Biochemist: An aspartate lies between a phenylalanine and a tyrosine on one strand of our target, the FDX-ACB domain of the phenylalanine--tRNA ligase beta subunit from Streptococcus pyogenes serotype M3.

The target sequence is: TKFPAMTRDIALLLDREVSHQAIVTAIESAGVKRLTKIKLFDVYEGATIQAGKKSMAYSLTFQNPNDNLTDEEVAKYMEKITKALTEQVGAEVR

The starting minibinder, 65 residues long, is: SRRLSLYAYYEREGGLLYLYFIVVDEDGNVVKPEVRPFYFDDEDDFTEEMFERIARHRAREFGIQ

Co-folded model of the target and the binder:
């Protein structure tokens, strides 16, 4: 394992009832091979969020065991993941 | 009257981490209720970098830059 991982953070505005597991399932359904870690690192439901909504922040880690990843490759992975989140759990990416 | 700041700090006590987020105005007055502590049980996932990410997410939600 000689090649550096790349990490991208996203924040999602979601209906309160959307579970962490549903989000993980949606991200995995995007079929991105180089995705190695999904980490929920914050949940915010305070007064600045519309009632019935929450903001969840995720860190996504990508790694190719055989070569460096490029920013362009990761951007395409993020597009696929974002599309899946919007379509499957109604996420608004912030 | 438009310049808000976020003070973020954490403490370790009794094997738990407590994270604090406080919004203040230019004079140092607290202008929003203190955000309740949020904590991790699992030290293996908590780093200074992760704390900075959490703080940045909270600042975004408060409209602070």
């Amino acid at each position: 394992t000689k090649f550096p991982a790349m990490t991208r953070d996203i924040a999602l505005l979601l209906d309160r009832e959307v579970s962490h597991q549903a989000i993980v399932t949606a991200i995995e359904s995007a079929g991105v091979k180089r995705l190695t870690k999904i980490k929920l690192f914050d949940v915010y439901e305070g007064a600045t969020i519309q009632a019935g909504k929450k903001s969840m922040a995720y860190s996504l880690t990508f790694q190719n065991p055989n070569d460096n990843l490029t920013d362009e490759e990761v951007a395409k992975y993020m597009e696929k993941i974002t599309k899946a989140l919007t379509e499957q759990v109604g996420a608004e990416v912030r | 009257s438009r310049r808000l700041s976020l003070y973020a700090y954490y403490e370790r006590e009794g094997g738990l981490l407590y994270l604090y987020f406080i919004v203040v105005d230019e004079d140092g007055n607290v202008v929003k209720p203190e955000v309740r502590p949020f904590y991790f049980d699992d030290e293996d996932d908590f780093t200074e970098e992760m704390f900075e990410r959490i703080a940045r997410h909270r600042a975004r939600e408060f409209g602070i830059q």

How do they meet?

Structural biologist: Every structure here is predicted, and every verdict on binding is computed from those models rather than measured. Your aspartate is target D42, flanked by F41 and Y44. Along the binder's helix, M50, R53 and I54 rest on F41; I54, H57 and R58 meet D42; and R58, E61 and F62 lie against Y44. Binder R53 also pairs with target D9.

Biochemist: What does the first trial, R56A+R58N, do?

Structural biologist: It ranks lower than the start, which remains the parent, meaning the best design so far. Binder R56 only grazes target D9, but R58 forms a salt bridge with target D42. Asparagine is shorter and neutral, so it probably loses that pairing, though the variant cannot be placed reliably.

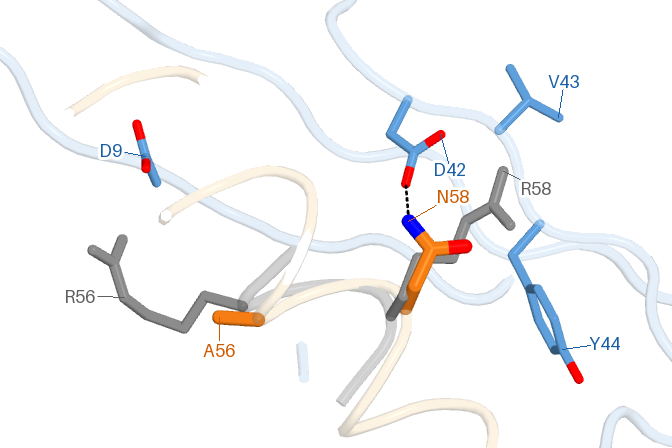
Binder R56A+R58N near target D9, D42, V43 and Y44, with old side chains gray, new ones orange and target residues blue. These views use one predicted model apiece and draw its polar contacts as dashes; the discussion ignores those that don't recur across predictions.

Biochemist: And R53F+I54K+R58I+F62W?

Structural biologist: It underperforms in silico, with no dependable pose. These helix changes remove the arginines that pair with target D9 and D42 and put a charge where I54 covers target F41. Any of them could hurt.

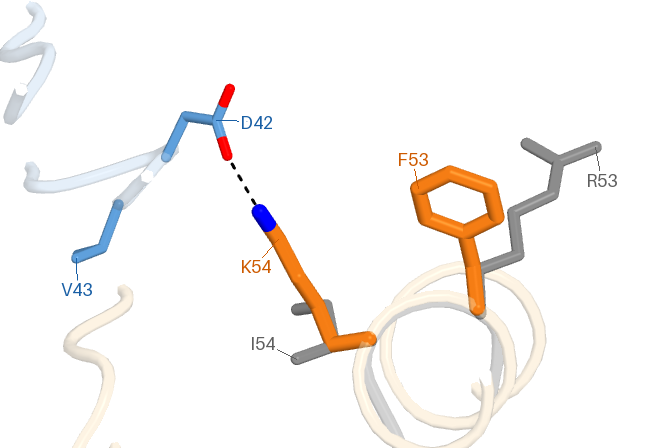
Binder R53F+I54K near target D42 and V43, with the old binder overlaid on the new pose.

Biochemist: How does E13V+R36K+R60G+F62Y fare?

Structural biologist: It ranks higher and becomes the parent. On the binder's third strand, R36 has no stable partner, whereas K36 forms a salt bridge with target D42 and a hydrogen bond to the V43 backbone. That may help, though the change isn't isolated. Binder Y62 keeps the packing on target Y44, G60 gives up faint contact with target A11 and R94, and V13 stays off the interface.

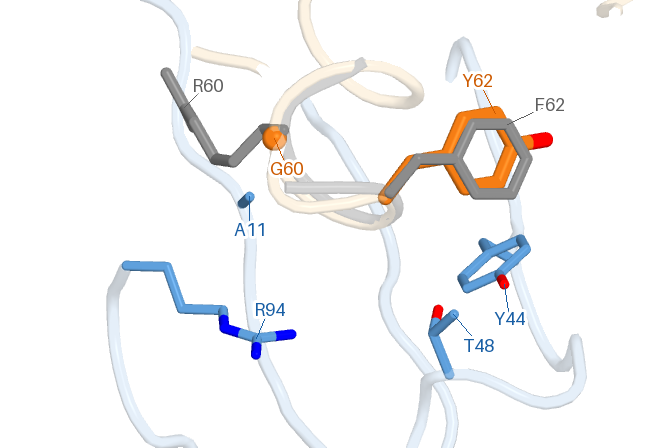
Binder R60G+F62Y with target A11, Y44, T48 and R94.

Biochemist: What about M50L+A55V+E61A?

Structural biologist: These helix changes are predicted to boost binding and are carried forward. Binder L50 covers target F41 as methionine does, and V55 has no target partner. A61 loses glutamate's salt bridge to target R94 and hydrogen bond to S55, but keeps its packing on target Y44 and backbone hydrogen bond to T48. Perhaps those polar bonds barely repay the cost of stripping water from glutamate; alanine also suits a helix.

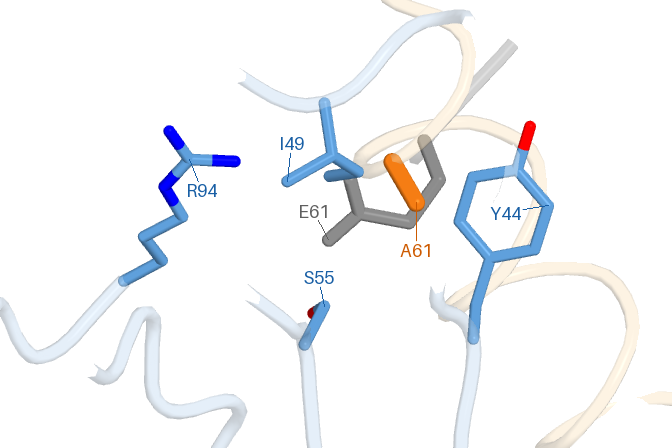
Binder E61A with target Y44, I49, S55 and R94.

Biochemist: What comes of L19I+D41E?

Structural biologist: It ranks worse. Neither binder position, 19 in a strand or 41 in a loop, engages the target before or after. Elsewhere, binder I54 slips off target D42 while binder K32 gains a hydrogen bond to target Y44, leaving no clear explanation.

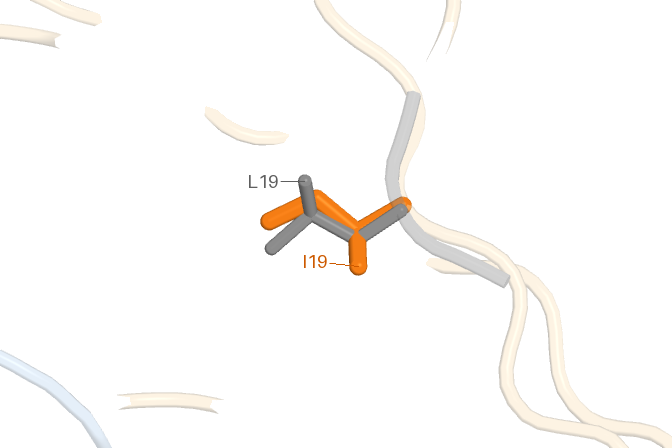
Binder L19I, with no target residue near enough to draw.

Biochemist: And K32S+E34W+K36H+R58Y?

Structural biologist: It ranks far lower, and its placement is uncertain. In the parent, R58 pairs with target D42 and bonds to the V43 backbone, while binder K32 leans on target T48. Tyrosine cannot supply arginine's charge, a plausible cost, but the third-strand changes may contribute too.

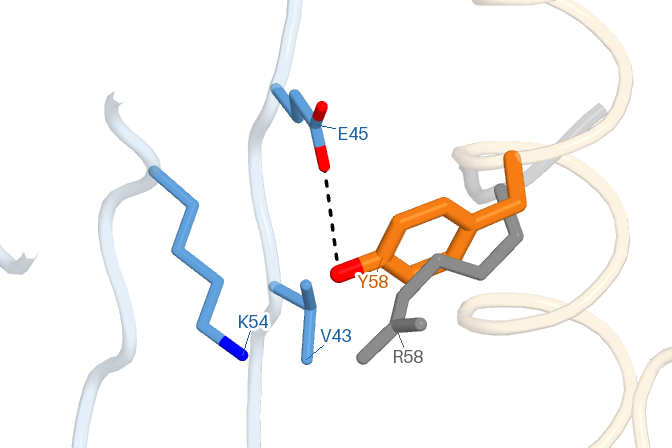
Binder R58Y near target V43, E45 and K54, with the old binder superimposed on the new pose.

Biochemist: Where does S5T+L19I+K32R+F38M land?

Structural biologist: It ranks below the parent. Among these strand changes, R32 loses lysine's contact with target T48, and M38 settles against target D42 where phenylalanine only brushes target F41. Binder I54 again leaves D42, while T5 and I19 make no lasting contact. The cause can't be singled out.

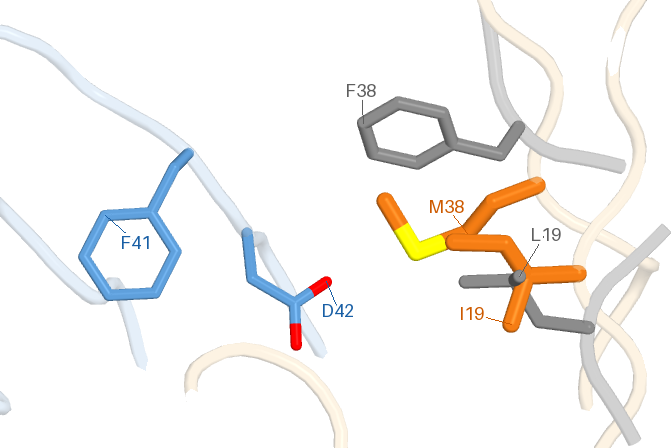
Binder L19I+F38M with target F41 and D42.

Biochemist: What happens with D27N+V55A+A61V+Y62F?

Structural biologist: It underperforms slightly in silico. Binder V61 and F62 still rest on target Y44, and F62 reaches T48, but position 61 loses its backbone hydrogen bond to T48. Binder R58 also loses its bond to the target's V43 backbone, so the helix may sit a little less snugly.

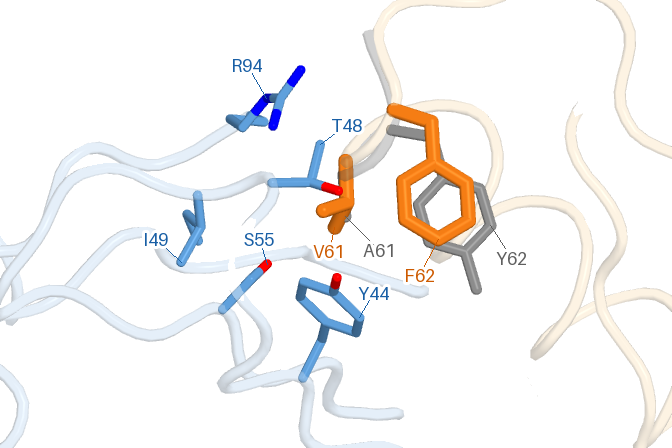
Binder A61V+Y62F with target Y44, T48, I49, S55 and R94.

Biochemist: How about K32V+P33R+F38M+E49D?

Structural biologist: It outperforms the parent in silico and replaces it. Binder V32 only skims target T48, where lysine packs, and R33, M38 and D49 have no steady partners. However, binder K36 regains the salt bridge to target D42 that disappears in the fourth trial. The changes along its strand may position it better.

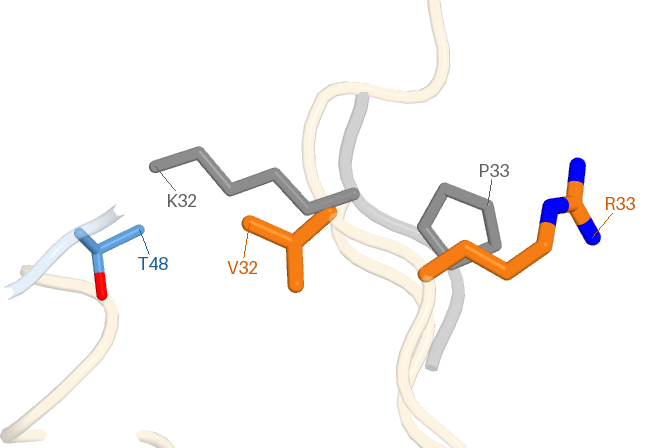
Binder K32V+P33R with target T48.

Biochemist: And D27N+E34D?

Structural biologist: That pair ranks better and is kept. Binder position 27 is in a loop with no target contact, and either acid at strand position 34 just grazes target Y44. The contacts don't explain the gain.

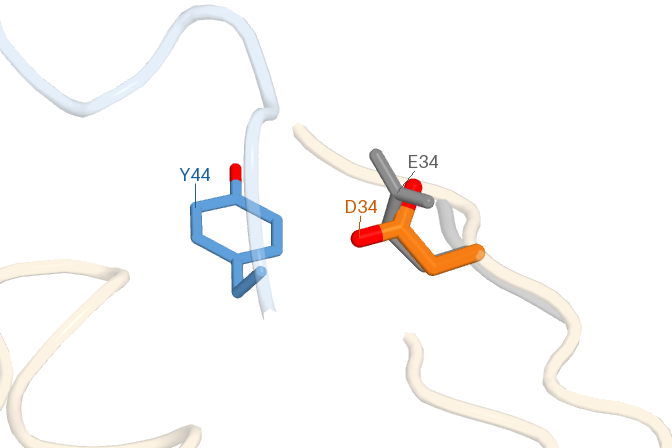
Binder E34D with target Y44.

Biochemist: What does R53V+R58L+A61W+Y62V do?

Structural biologist: It is predicted to diminish binding sharply, and no trustworthy pose emerges. Valine and leucine cannot replace the arginines' salt bridges to target D9 and D42. The helix surface facing target Y44 also changes shape, bulkier at 61 and smaller at 62, so both charge and fit may suffer.

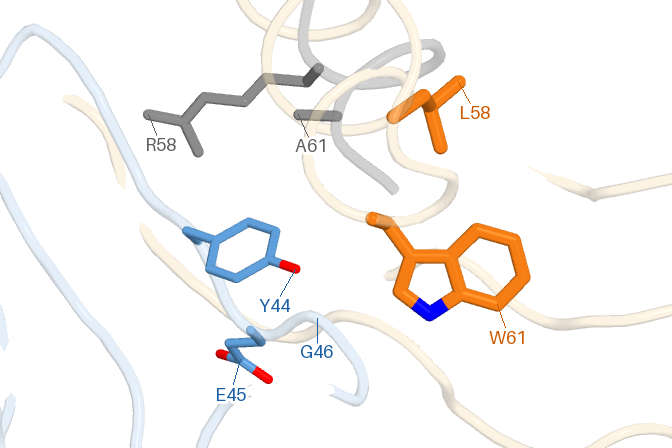
Binder R58L+A61W near target Y44, E45 and G46, with the old binder overlaid on the new pose.

Biochemist: And the trial with G15N+Y18F+L19I+Y39F?

Structural biologist: It ranks about level, so the parent stays. None of these loop and strand positions engages the target. Binder H57 loses its packing on target M56, and binder I54 its packing on target D42, suggesting that the latter loss alone doesn't explain the earlier setbacks.

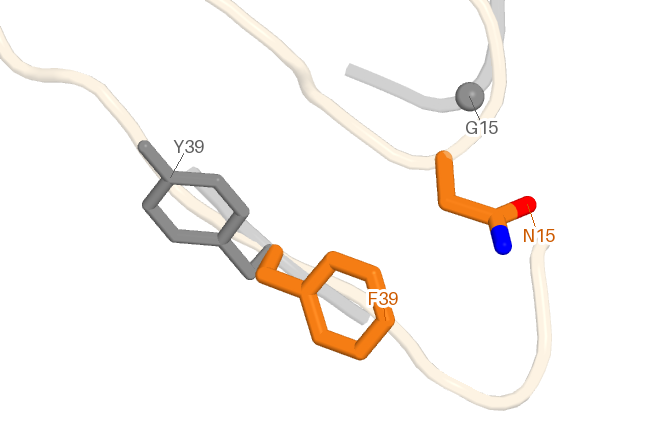
Binder G15N+Y39F, with no target residue within drawing range.

Biochemist: How does Y20F+V32R+E52R+I64A compare?

Structural biologist: It ranks lower. Yet binder R32 lies against target T48 more fully than valine, and the binder's loop residues D41 and D44 pick up target K39. The other changed positions have no target partners. The added contacts leave this drop unexplained.

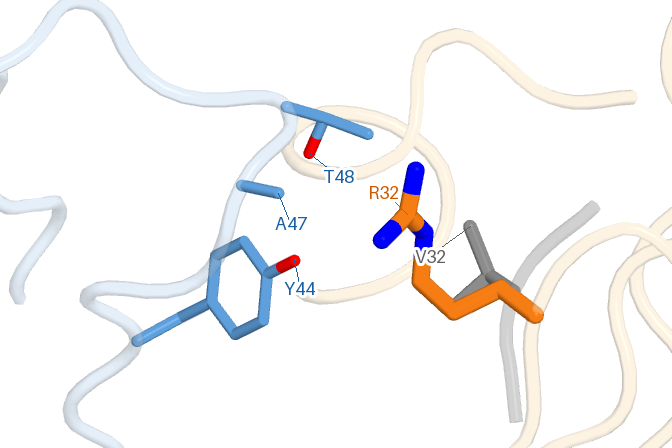
Binder V32R with target Y44, A47 and T48.

Biochemist: What about R2E+G15N+Y18F+I64V?

Structural biologist: It ranks slightly higher and becomes the parent. Binder position 18 is in a strand and the rest are in loops, all without lasting target contact before or after. An effect on the binder's fold or overall charge is possible, but that is conjecture.

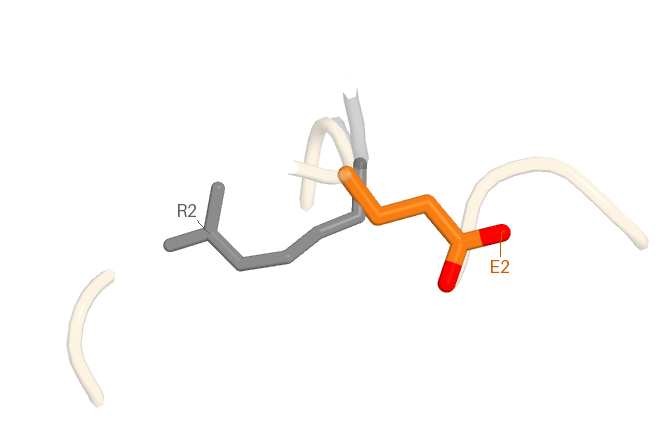
Binder R2E, with no target residue close enough to show.

Biochemist: And L19I+Y20F+A61V+Y62F?

Structural biologist: Predicted binding is essentially unchanged, and the parent stands. Binder V61 keeps alanine's packing on target Y44 and, this time, the backbone hydrogen bond to T48. F62 stays on Y44 and adds T48, while the strand changes remain off the interface. The hydroxyl of binder Y62 looks dispensable.

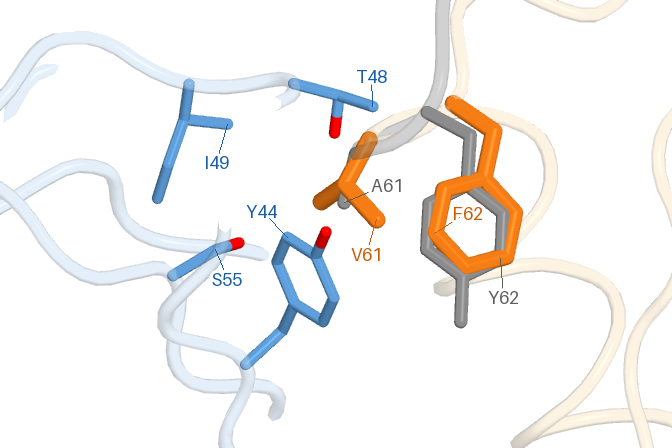
Binder A61V+Y62F with target Y44, T48, I49 and S55.

Biochemist: What is the result of Y9R+D41E+R56A+A61V?

Structural biologist: It underperforms badly in silico, with no reliable placement. Of these binder positions, only 61 steadily touches the target in the parent, and the previous trial tolerates valine there. Arginine in the first strand might disturb the fold, or losing R56 might matter indirectly, but the contacts can't settle it.

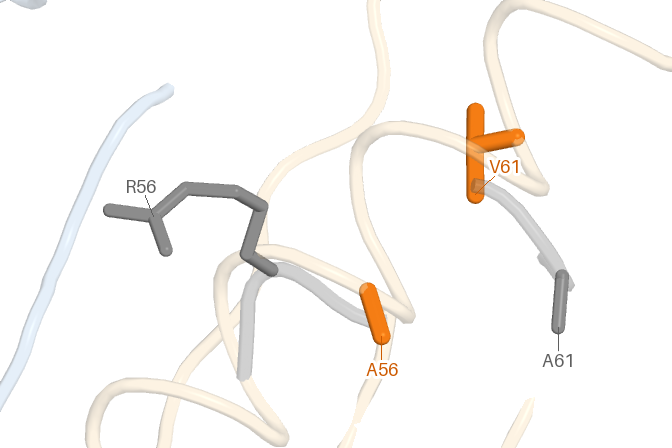
Binder R56A+A61V, with the old binder superimposed on the new pose and no target residue near enough to draw.

Biochemist: How does L50I+R53H do?

Structural biologist: It ranks worse. Binder I50, branched closer to the helix backbone, loses leucine's contact with target F41. H53 still touches F41 and hydrogen-bonds to target D9, but lacks arginine's salt bridge there and its bond to target S59. Histidine is shorter and mostly neutral, so either change could be responsible.

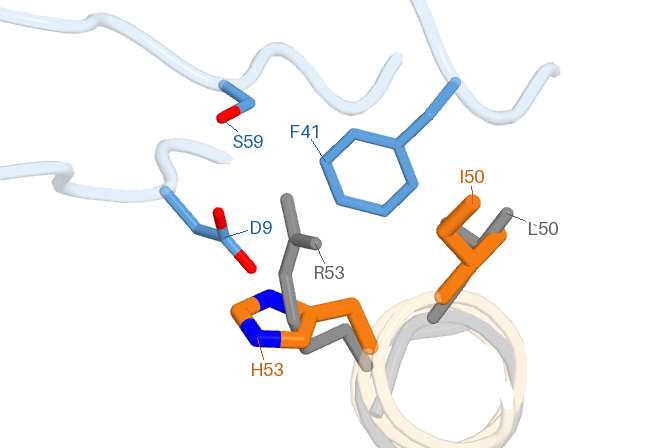
Binder L50I+R53H with target D9, F41 and S59.

Biochemist: And D34Y+M38G+I54F+Y62T?

Structural biologist: It ranks far worse, and the pose is too uncertain to read. Phenylalanine may crowd the spot where binder I54 fits against target F41 and D42, and threonine removes the ring that meets target Y44. Glycine could also loosen the binder's third strand.

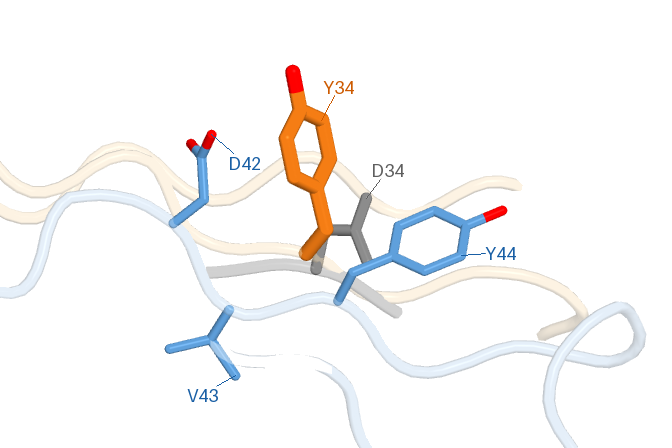
Binder D34Y near target D42, V43 and Y44, with the old binder overlaid on the new pose.

Biochemist: What does H57R+A61L give?

Structural biologist: It is predicted to diminish binding greatly. Binder R57 trades histidine's hydrogen bond to target D42 for a salt bridge and still bonds to target S55, though it leaves M56. L61 keeps alanine's contacts. Along the helix, however, binder R53 loses target F41 and S59, and binder I54 loses D42. I infer that the larger side chains shift the helix at their neighbours' expense.

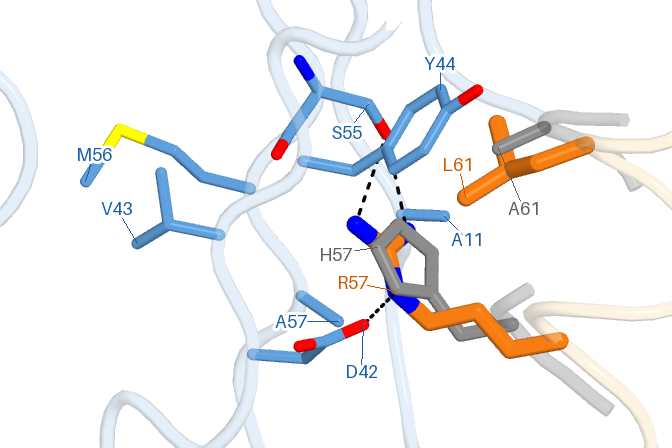
Binder H57R+A61L with target residues including D42, Y44, S55, M56 and A57.

Biochemist: Which design is best overall?

Structural biologist: The parent from the fourteenth trial, which ranks far higher than the start and has a confidently predicted interface. It accumulates E13V+R36K+R60G+F62Y, M50L+A55V+E61A, K32V+P33R+F38M+E49D, D27N+E34D and R2E+G15N+Y18F+I64V.

Its sequence is: SERLSLYAYYERVGNLLFLYFIVVDENGNVVVRDVKPMYFDDEDDFTEDLFERIVRHRAGAYGVQ

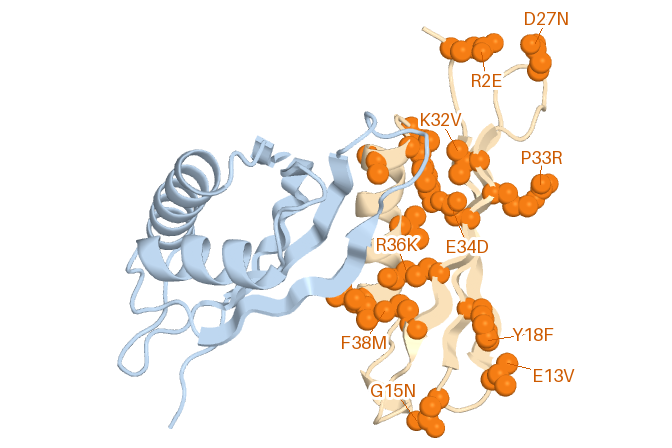
The whole final complex, with the target pale blue, the binder pale orange and side chains that differ from the start as orange spheres.

Biochemist: So what does this target want from a binder?

Structural biologist: The predictions favor a helix that covers target F41 and Y44 while supplying partners for the nearby aspartates. Target D42 takes positive charge from binder K36 and R58 and a hydrogen bond from the compact H57, which also fits against target S55, M56 and A57. Target D9 and S59 suit the long, charged R53. For packing, the models favor aliphatic L50 and I54 over target F41, and a small residue at binder 61 with an aromatic ring at 62 beside target Y44. A salt bridge to target R94 appears unnecessary.

They disfavor replacing binder R53 or R58, putting charge or bulk at 54, and enlarging 57 and 61 together. Those lessons come from combined changes, so each residue's share is inferred. Positions away from the interface also move the ranking, and a new salt bridge is no guarantee of better predicted binding.